# Side-chain swaps in a minibinder against a Spirosoma protein

The target is a YCII-related domain-containing protein from Spirosoma.

Target sequence: MQYVVHAYDHTDADALDRRMATRPAHLDYVRELKAKGQFVLGGALLDPVGQMIGSMLLLDLETEEQLADYLKSDPYIVQGVWDKVDVKPFRRADV

Starting binder: VRKKEIEEAFKYYKRYQKIVERQVRKAKKTKNKNYIRDLLEELEYMEKRFRELLKEADLKDPKERRIVKEALEYLIKGPESNAEFLRELLR

The predicted pose of the binder on its target:
Amino acid sequence: MQYVVHAYDHTDADALDRRMATRPAHLDYVRELKAKGQFVLGGALLDPVGQMIGSMLLLDLETEEQLADYLKSDPYIVQGVWDKVDVKPFRRADV
Amino acid sequence: VRKKEIEEAFKYYKRYQKIVERQVRKAKKTKNKNYIRDLLEELEYMEKRFRELLKEADLKDPKERRIVKEALEYLIKGPESNAEFLRELLR
Repeated sequence: MQYVVHAYDHTDADALDRRMATRPAHLDYVRELKAKGQFVLGGALLDPVGQMIGSMLLLDLETEEQLADYLKSDPYIVQGVWDKVDVKPFRRADV
Repeated sequence: VRKKEIEEAFKYYKRYQKIVERQVRKAKKTKNKNYIRDLLEELEYMEKRFRELLKEADLKDPKERRIVKEALEYLIKGPESNAEFLRELLR
């Protein structure tokens, strides 16, 4: 099952520092997911002037347990970079 | 892009530049090549984004021309020098 993750950073004065300090761990974690075939794509969400405001990830997971493990493990969740995390099952169009 | 939005973007990217520069100084202390490569990618993105933002500025306006000149010196050339340093660390 694929899952789309839309996550939005906190808006306090330290939010960008927290994201940038945590980014190495997050990217290392995403590399681990990719090695297991569990990461399809992802990146930063931007506002109209190019400021980072959140993240999007597309995951490919075999079980709901793997989704639960993701939600407990992503460094951006663990370190409080993301304020809000929305996860939806995702169906790709065949185009 | 509105003048107010251009000024807001420059304030953001100045703060962002300072954070990345601190991380470049820390790169001397790390043996983690993923850290250095990810930081290099970030600097290359910053340069690209600053150049795109400068294309949106009205170069006929004297105030915007001055902002563009300052951004080229501070917000672009800093990342270019830091990127060369990181490339040397990867060799």

All structures and binding changes here come from computation, and none has been observed experimentally.

## E64V

E64V sends predicted binding sharply upward, and this mutant becomes the running best. Position 64, in the binder's third helix, holds no steady contact with the target as either glutamate or valine. Elsewhere, binder Tyr13 loses its hydrogen bond to the target's Gly50 backbone, and binder Tyr16 leaves target Leu16. The contacts do not explain the gain.

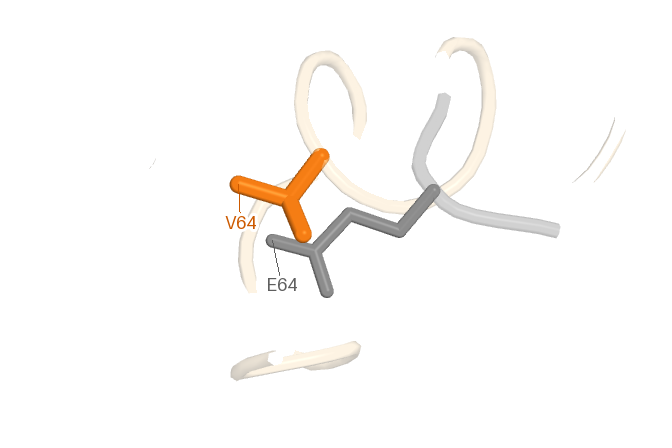
E64V, with no target residue near enough to draw; close-ups show the old side chain gray, the new one orange and target residues blue. The close-ups each come from a single predicted structure, whose polar contacts are dashed; the text counts only contacts that most of the models share.

## Y12F and M46P

The Y12F/M46P mutant is predicted to bind far worse than the running best. In the first helix, binder Tyr12 rests against target Leu16 and Gln51 and hydrogen-bonds to the Met52 backbone. Phenylalanine, lacking the hydroxyl, keeps only Gln51. Proline gives up Met46's faint contacts with target Gly50 and Met52 and may distort the second helix. Either swap could be responsible.

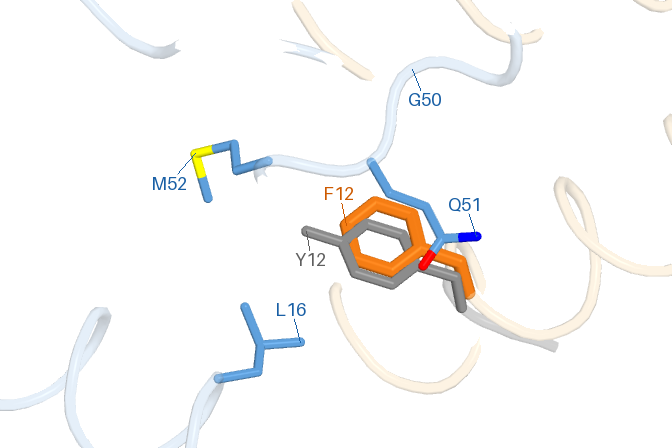
Y12F beside target Leu16, Gly50, Gln51 and Met52.

## E42K

Predicted affinity following E42K is much lower. Glu42, in the binder's second helix, lies against target Arg23 and forms a salt bridge with it. Lysine would put two positive charges together, a plausible cause, though the mutant yields no reliable bound structure to confirm this.

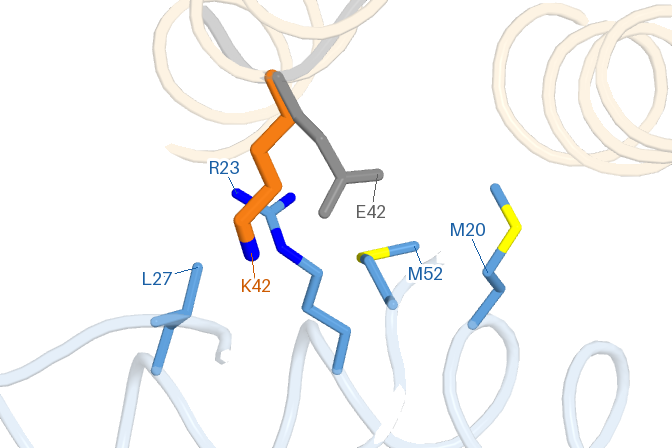
E42K laid onto the earlier design's pose, with target Met20, Arg23, Leu27 and Met52.

## E8N and E42D

The modelled complex with E8N and E42D is far less tight than that of the running best. Binder position 8, in the first helix, only grazes target Gln51 before and after. Asp42 retains both the packing and the salt bridge with target Arg23. Its shorter reach might strain that pairing, but the contacts show no clear cause, and neither swap is isolated.

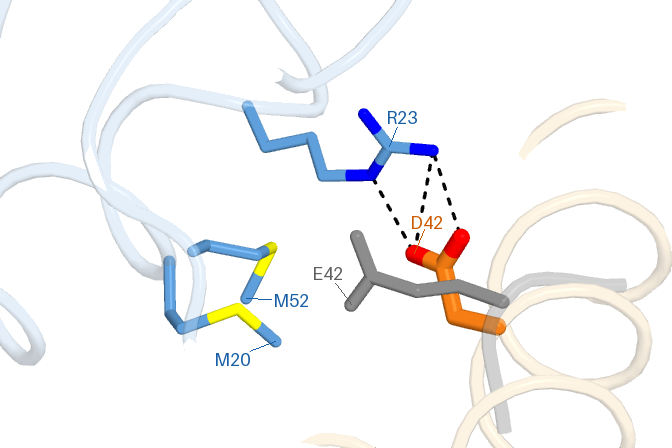
E42D beside target Met20, Arg23 and Met52.

## N34K

Against the running best, N34K is predicted to leave a much poorer binder. Asn34, in the second helix, leans on target Arg31, whereas lysine finds no lasting partner. Nearby, binder Asp38 loses its hydrogen bond to target Arg23 and its contact with Leu27. Repulsion between lysine and Arg31 may unsettle this whole patch.

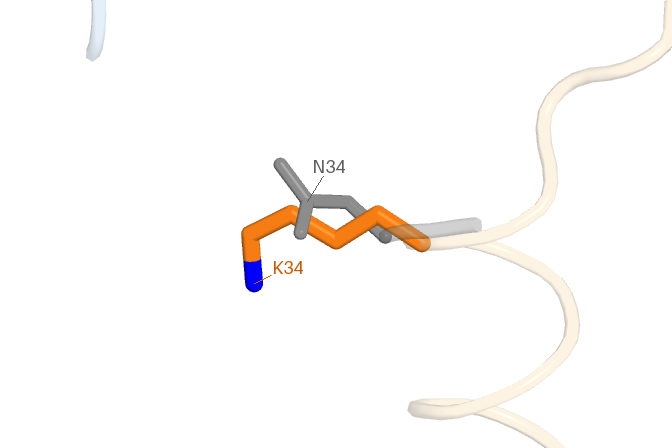
N34K with the old binder laid onto the new pose, where no target residue is near enough to draw.

## L53I

L53I moves predicted binding in neither direction and is not kept. Both leucine and isoleucine at this second-helix position meet Val49 in a target loop, as suits two similar hydrophobic side chains. New contacts from binder Ala9 to target Val49 and binder Tyr12 to target Gly50 bring no evident benefit.

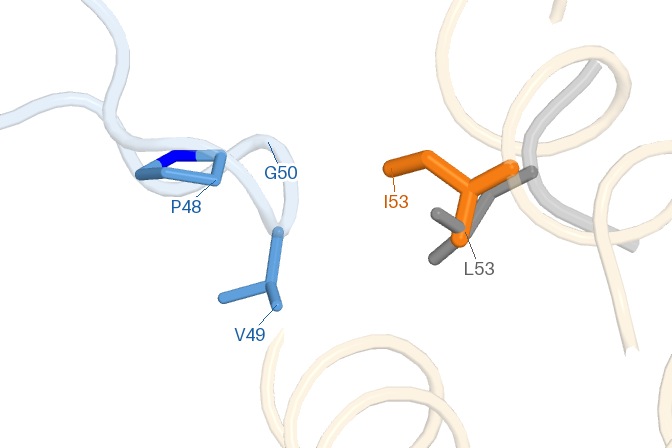
L53I beside target Pro48, Val49 and Gly50.

## N34Q and Y35F

The N34Q/Y35F mutant is predicted to bind better, and both swaps join E64V in the running best. These second-helix neighbours keep their partners: Gln34 lies against target Arg31 and Phe35 against target Pro24. Glutamine adds reach without charge, while phenylalanine preserves an aromatic face for the proline ring. Binder Glu8 also gains a hydrogen bond to target Gln51. Neither swap can be credited alone.

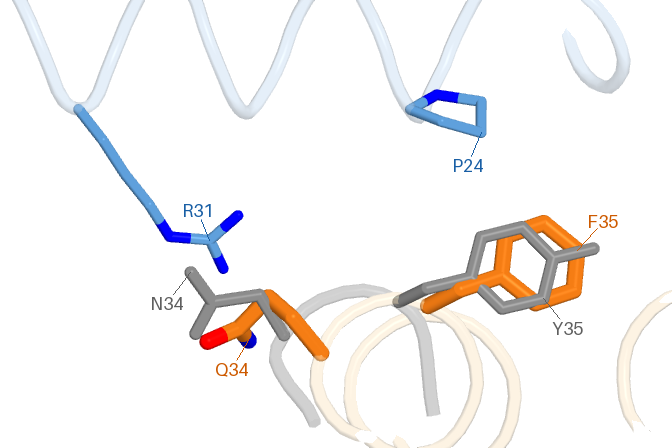
N34Q and Y35F beside target Pro24 and Arg31.

## D38T

Computed affinity falls steeply with D38T. Asp38, in the binder's second helix, forms a salt bridge with target Arg31, packs against Leu27 and hydrogen-bonds through its own backbone to Arg23. Neutral threonine merely brushes Arg23, and the distant salt bridge between binder Arg22 and target Asp17 also disappears. The aspartate appears to anchor more than its immediate surroundings.

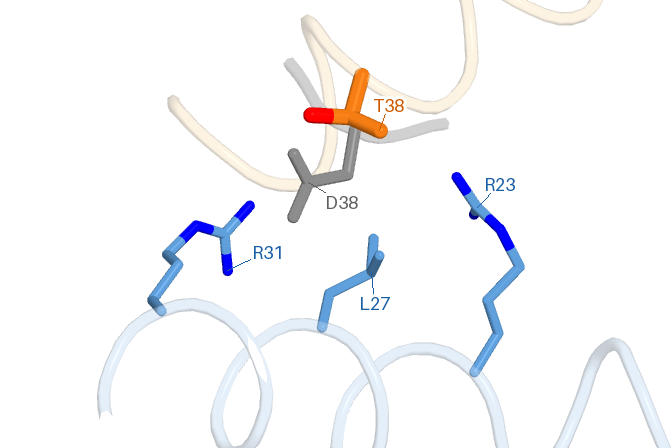
D38T beside target Arg23, Leu27 and Arg31.

## L53T

The L53T complex is predicted to be about as tight as the running best, so leucine stays. Threonine still touches target Val49 and adds a hydrogen bond to its backbone, while binder Glu5 and Glu8 lose contacts with the same loop. The position seems to tolerate a small polar side chain as well as a hydrophobic one.

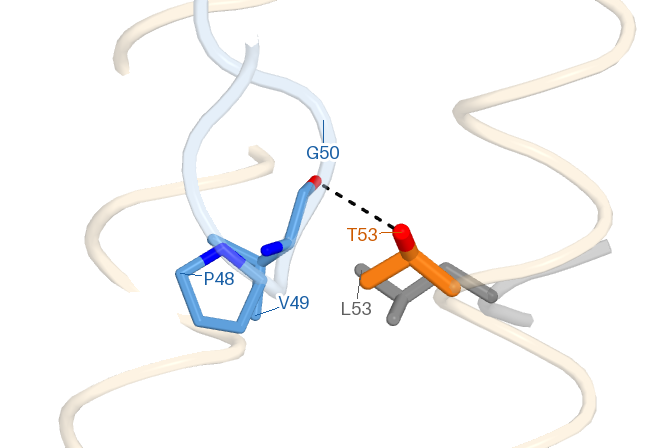
L53T beside target Pro48, Val49 and Gly50.

## Y13F

Y13F leaves predicted binding essentially unchanged and is not carried forward. Tyr13, in the binder's first helix, has had no stable target contact since E64V, and phenylalanine makes none either. The hydroxyl therefore appears dispensable here.

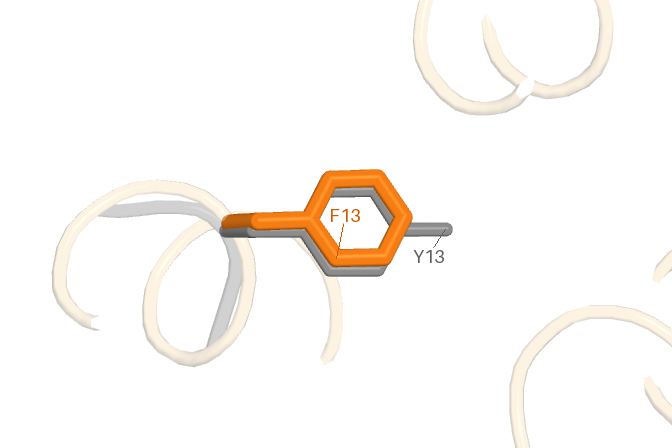
Y13F, with no target residue near enough to draw.

## I19W

With I19W, predicted binding turns sharply downward. Ile19, in the binder's first helix, nestles against Leu16, Asp17 and Met20 of a target helix. Tryptophan is probably too bulky for that space, although its placement is uncertain because no dependable complex emerges.

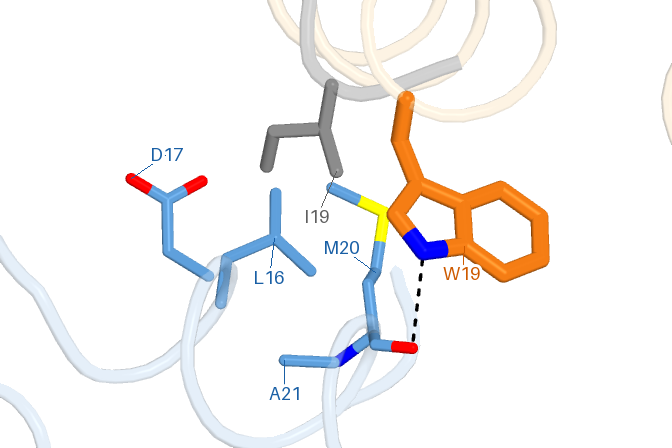
I19W with target Leu16, Asp17, Met20 and Ala21.

## E8A

The E8A mutant is predicted to be roughly equivalent to the running best, which stands. Binder Glu8 touches target Val49 and hydrogen-bonds to Gln51, but also sits near the like-charged Asp47. Alanine only skims Gln51. Relief of repulsion may offset the lost contacts, or these may simply matter little.

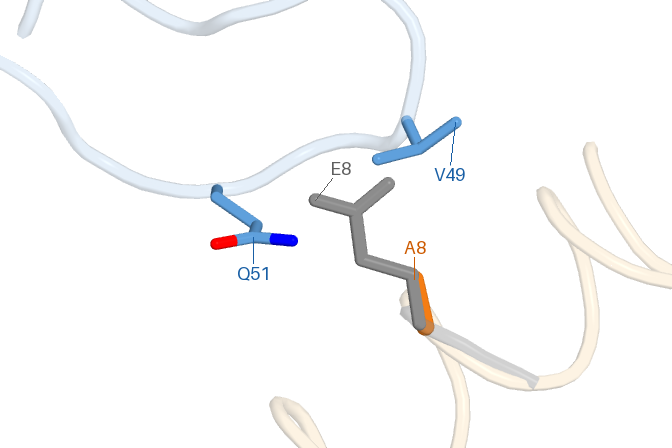
E8A beside target Val49 and Gln51.

## K60S

Predicted affinity following K60S is about the same, and the swap is dropped. Neither lysine nor serine in this binder loop engages the target steadily. Binder Gln23 picks up a contact with target Met20, to no apparent effect.

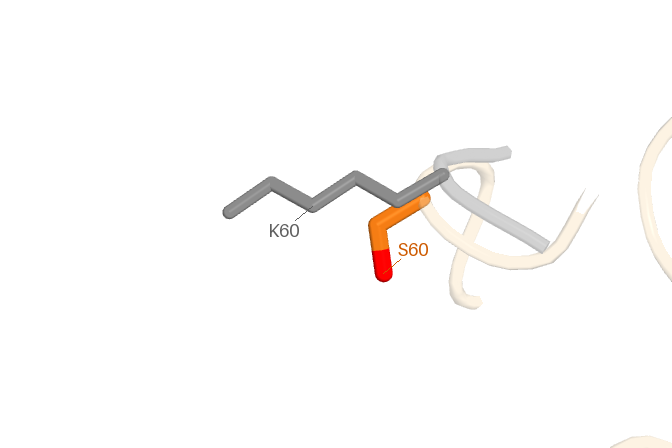
K60S, with no target residue near enough to draw.

## Y12Q and E42D

The complex carrying Y12Q and E42D is predicted to be much looser than the running best. Like phenylalanine earlier, binder Gln12 keeps target Gln51 but loses Leu16 and the hydrogen bond to Met52. Binder Asp42 still pairs with target Arg23 but gives up the Met52 contact that Glu42 now makes. Both the tyrosine's hydroxyl-bearing ring and the glutamate's length may matter, but their contributions cannot be separated.

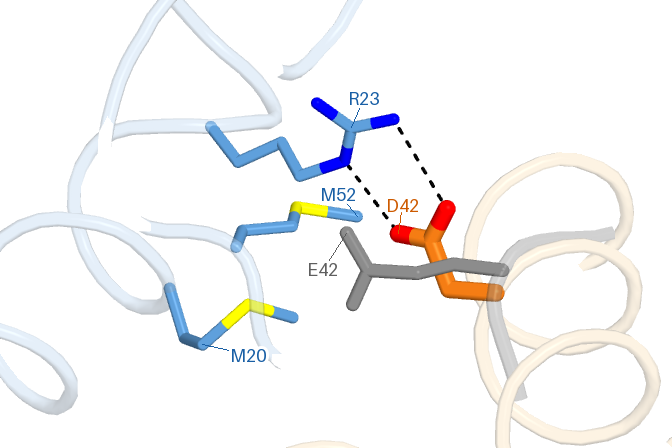
E42D beside target Met20, Arg23 and Met52.

## D38Q

D38Q is expected to make a far weaker binder than the running best. Glutamine only glances off target Arg23 and Leu27 and forms no salt bridge with Arg31, which also loses its contact with binder Gln34. As with threonine, polarity alone seems a poor substitute for a compact, negatively charged side chain.

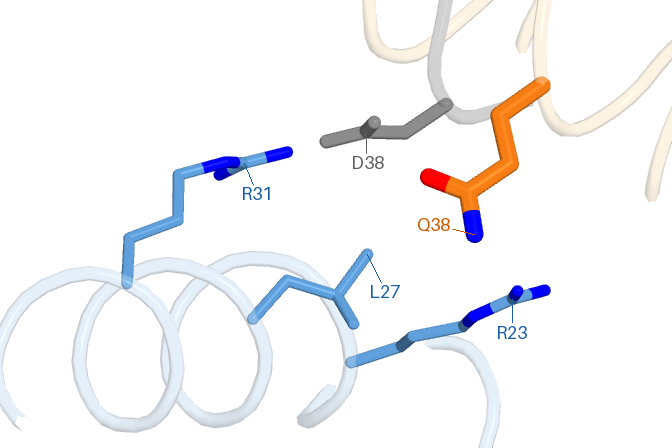
D38Q beside target Arg23, Leu27 and Arg31.

## D38Y and R49K

Together, D38Y and R49K drive predicted binding far down. Binder Tyr38 retains just a faint contact with target Arg23. Further along the second helix, Arg49 hydrogen-bonds to the backbone of target Pro48, whereas lysine rests on Val49 and Gly50 instead. Given the other swaps at position 38, losing the aspartate could suffice, so lysine's own effect remains unknown.

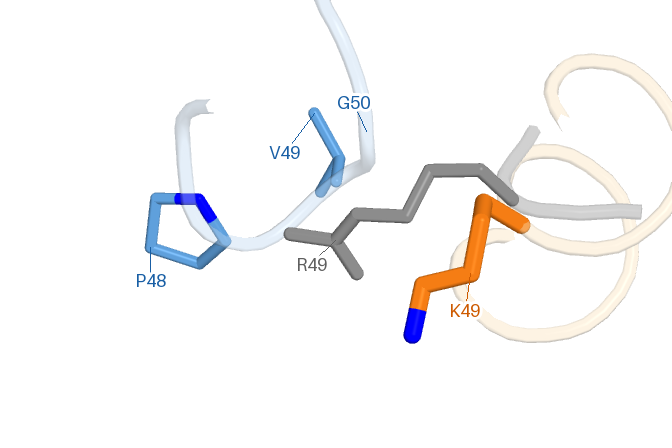
R49K with the old binder laid onto the new pose, beside target Pro48, Val49 and Gly50.

## R49A

The R49A mutant is predicted to bind far worse than the running best. Alanine cannot reach the target's Pro48 backbone and finds no other partner. Binder Glu41 also loses its salt bridge with target Arg23, and binder Glu42 its contact with Met52. This single swap suggests that the long arginine helps hold the second helix against the target.

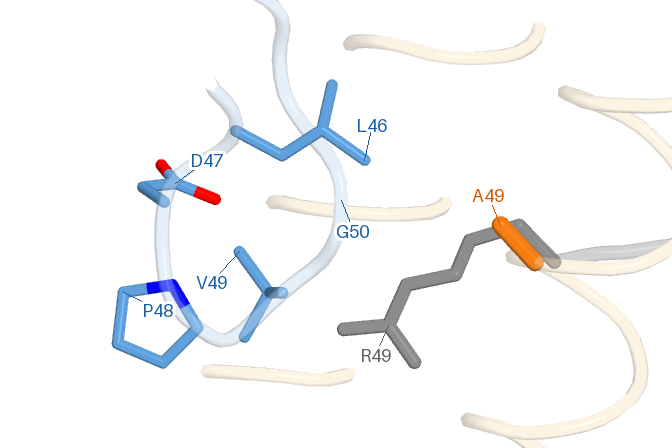
R49A beside target Leu46, Asp47, Pro48, Val49 and Gly50.

## V20M

Predicted affinity following V20M is lower, and the swap is set aside. Val20, in the binder's first helix, hardly reaches target Met20, while methionine packs against it. However, binder Gln23 loses its hydrogen bond to that residue's backbone, and binder Glu42 leaves target Met52. The added bulk may cost more than the new contact returns.

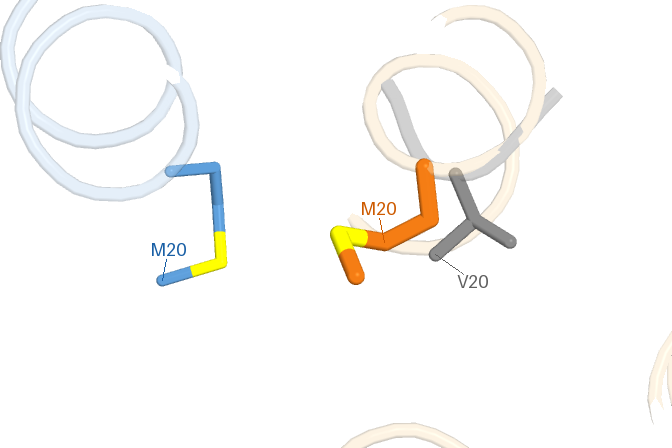
V20M beside target Met20.

## The resulting design

The overall best carries E64V, N34Q and Y35F. Its interface is modelled with confidence, and it is predicted to bind far better than the starting design.

Final binder: VRKKEIEEAFKYYKRYQKIVERQVRKAKKTKNKQFIRDLLEELEYMEKRFRELLKEADLKDPKVRRIVKEALEYLIKGPESNAEFLRELLR

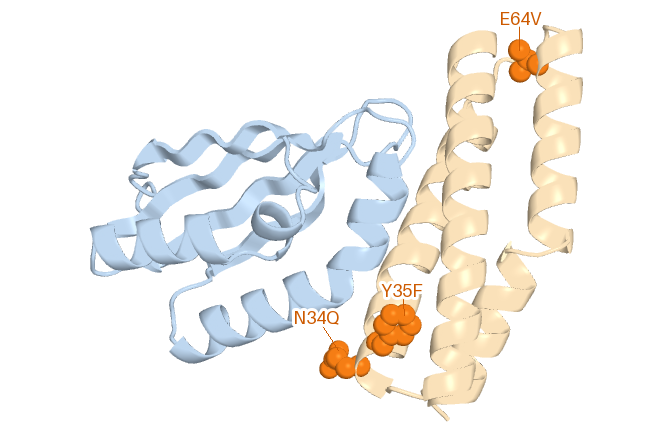
The final complex, with the target pale blue, the binder pale orange and side chains that differ from the start as orange spheres.

## What this target wants from a binder

The predictions favor acidic side chains on the binder's second helix facing the target's arginines: Asp38 for Arg31 and Glu42 for Arg23. Beside them, they favor the pairing of neutral Gln34 against target Arg31 and aromatic Phe35 against Pro24. Binder Arg49 supplies a long hydrogen-bond donor for the target's loop backbone at Pro48.

On the first helix, the predictions favor moderate hydrophobic bulk, Ile19 and Val20, near target Met20. Tyr12, which spans target Leu16, Gln51 and Met52, is worth retaining, though it is never changed alone. Valine is favored at binder position 64 for reasons the contacts do not reveal, while positions 8, 13, 53 and 60 tolerate the single swaps tried.

The changes to avoid, on these predictions, are lysine at binder position 34 or 42, loss of the aspartate at 38, truncation of Arg49, and larger side chains at 19 or 20.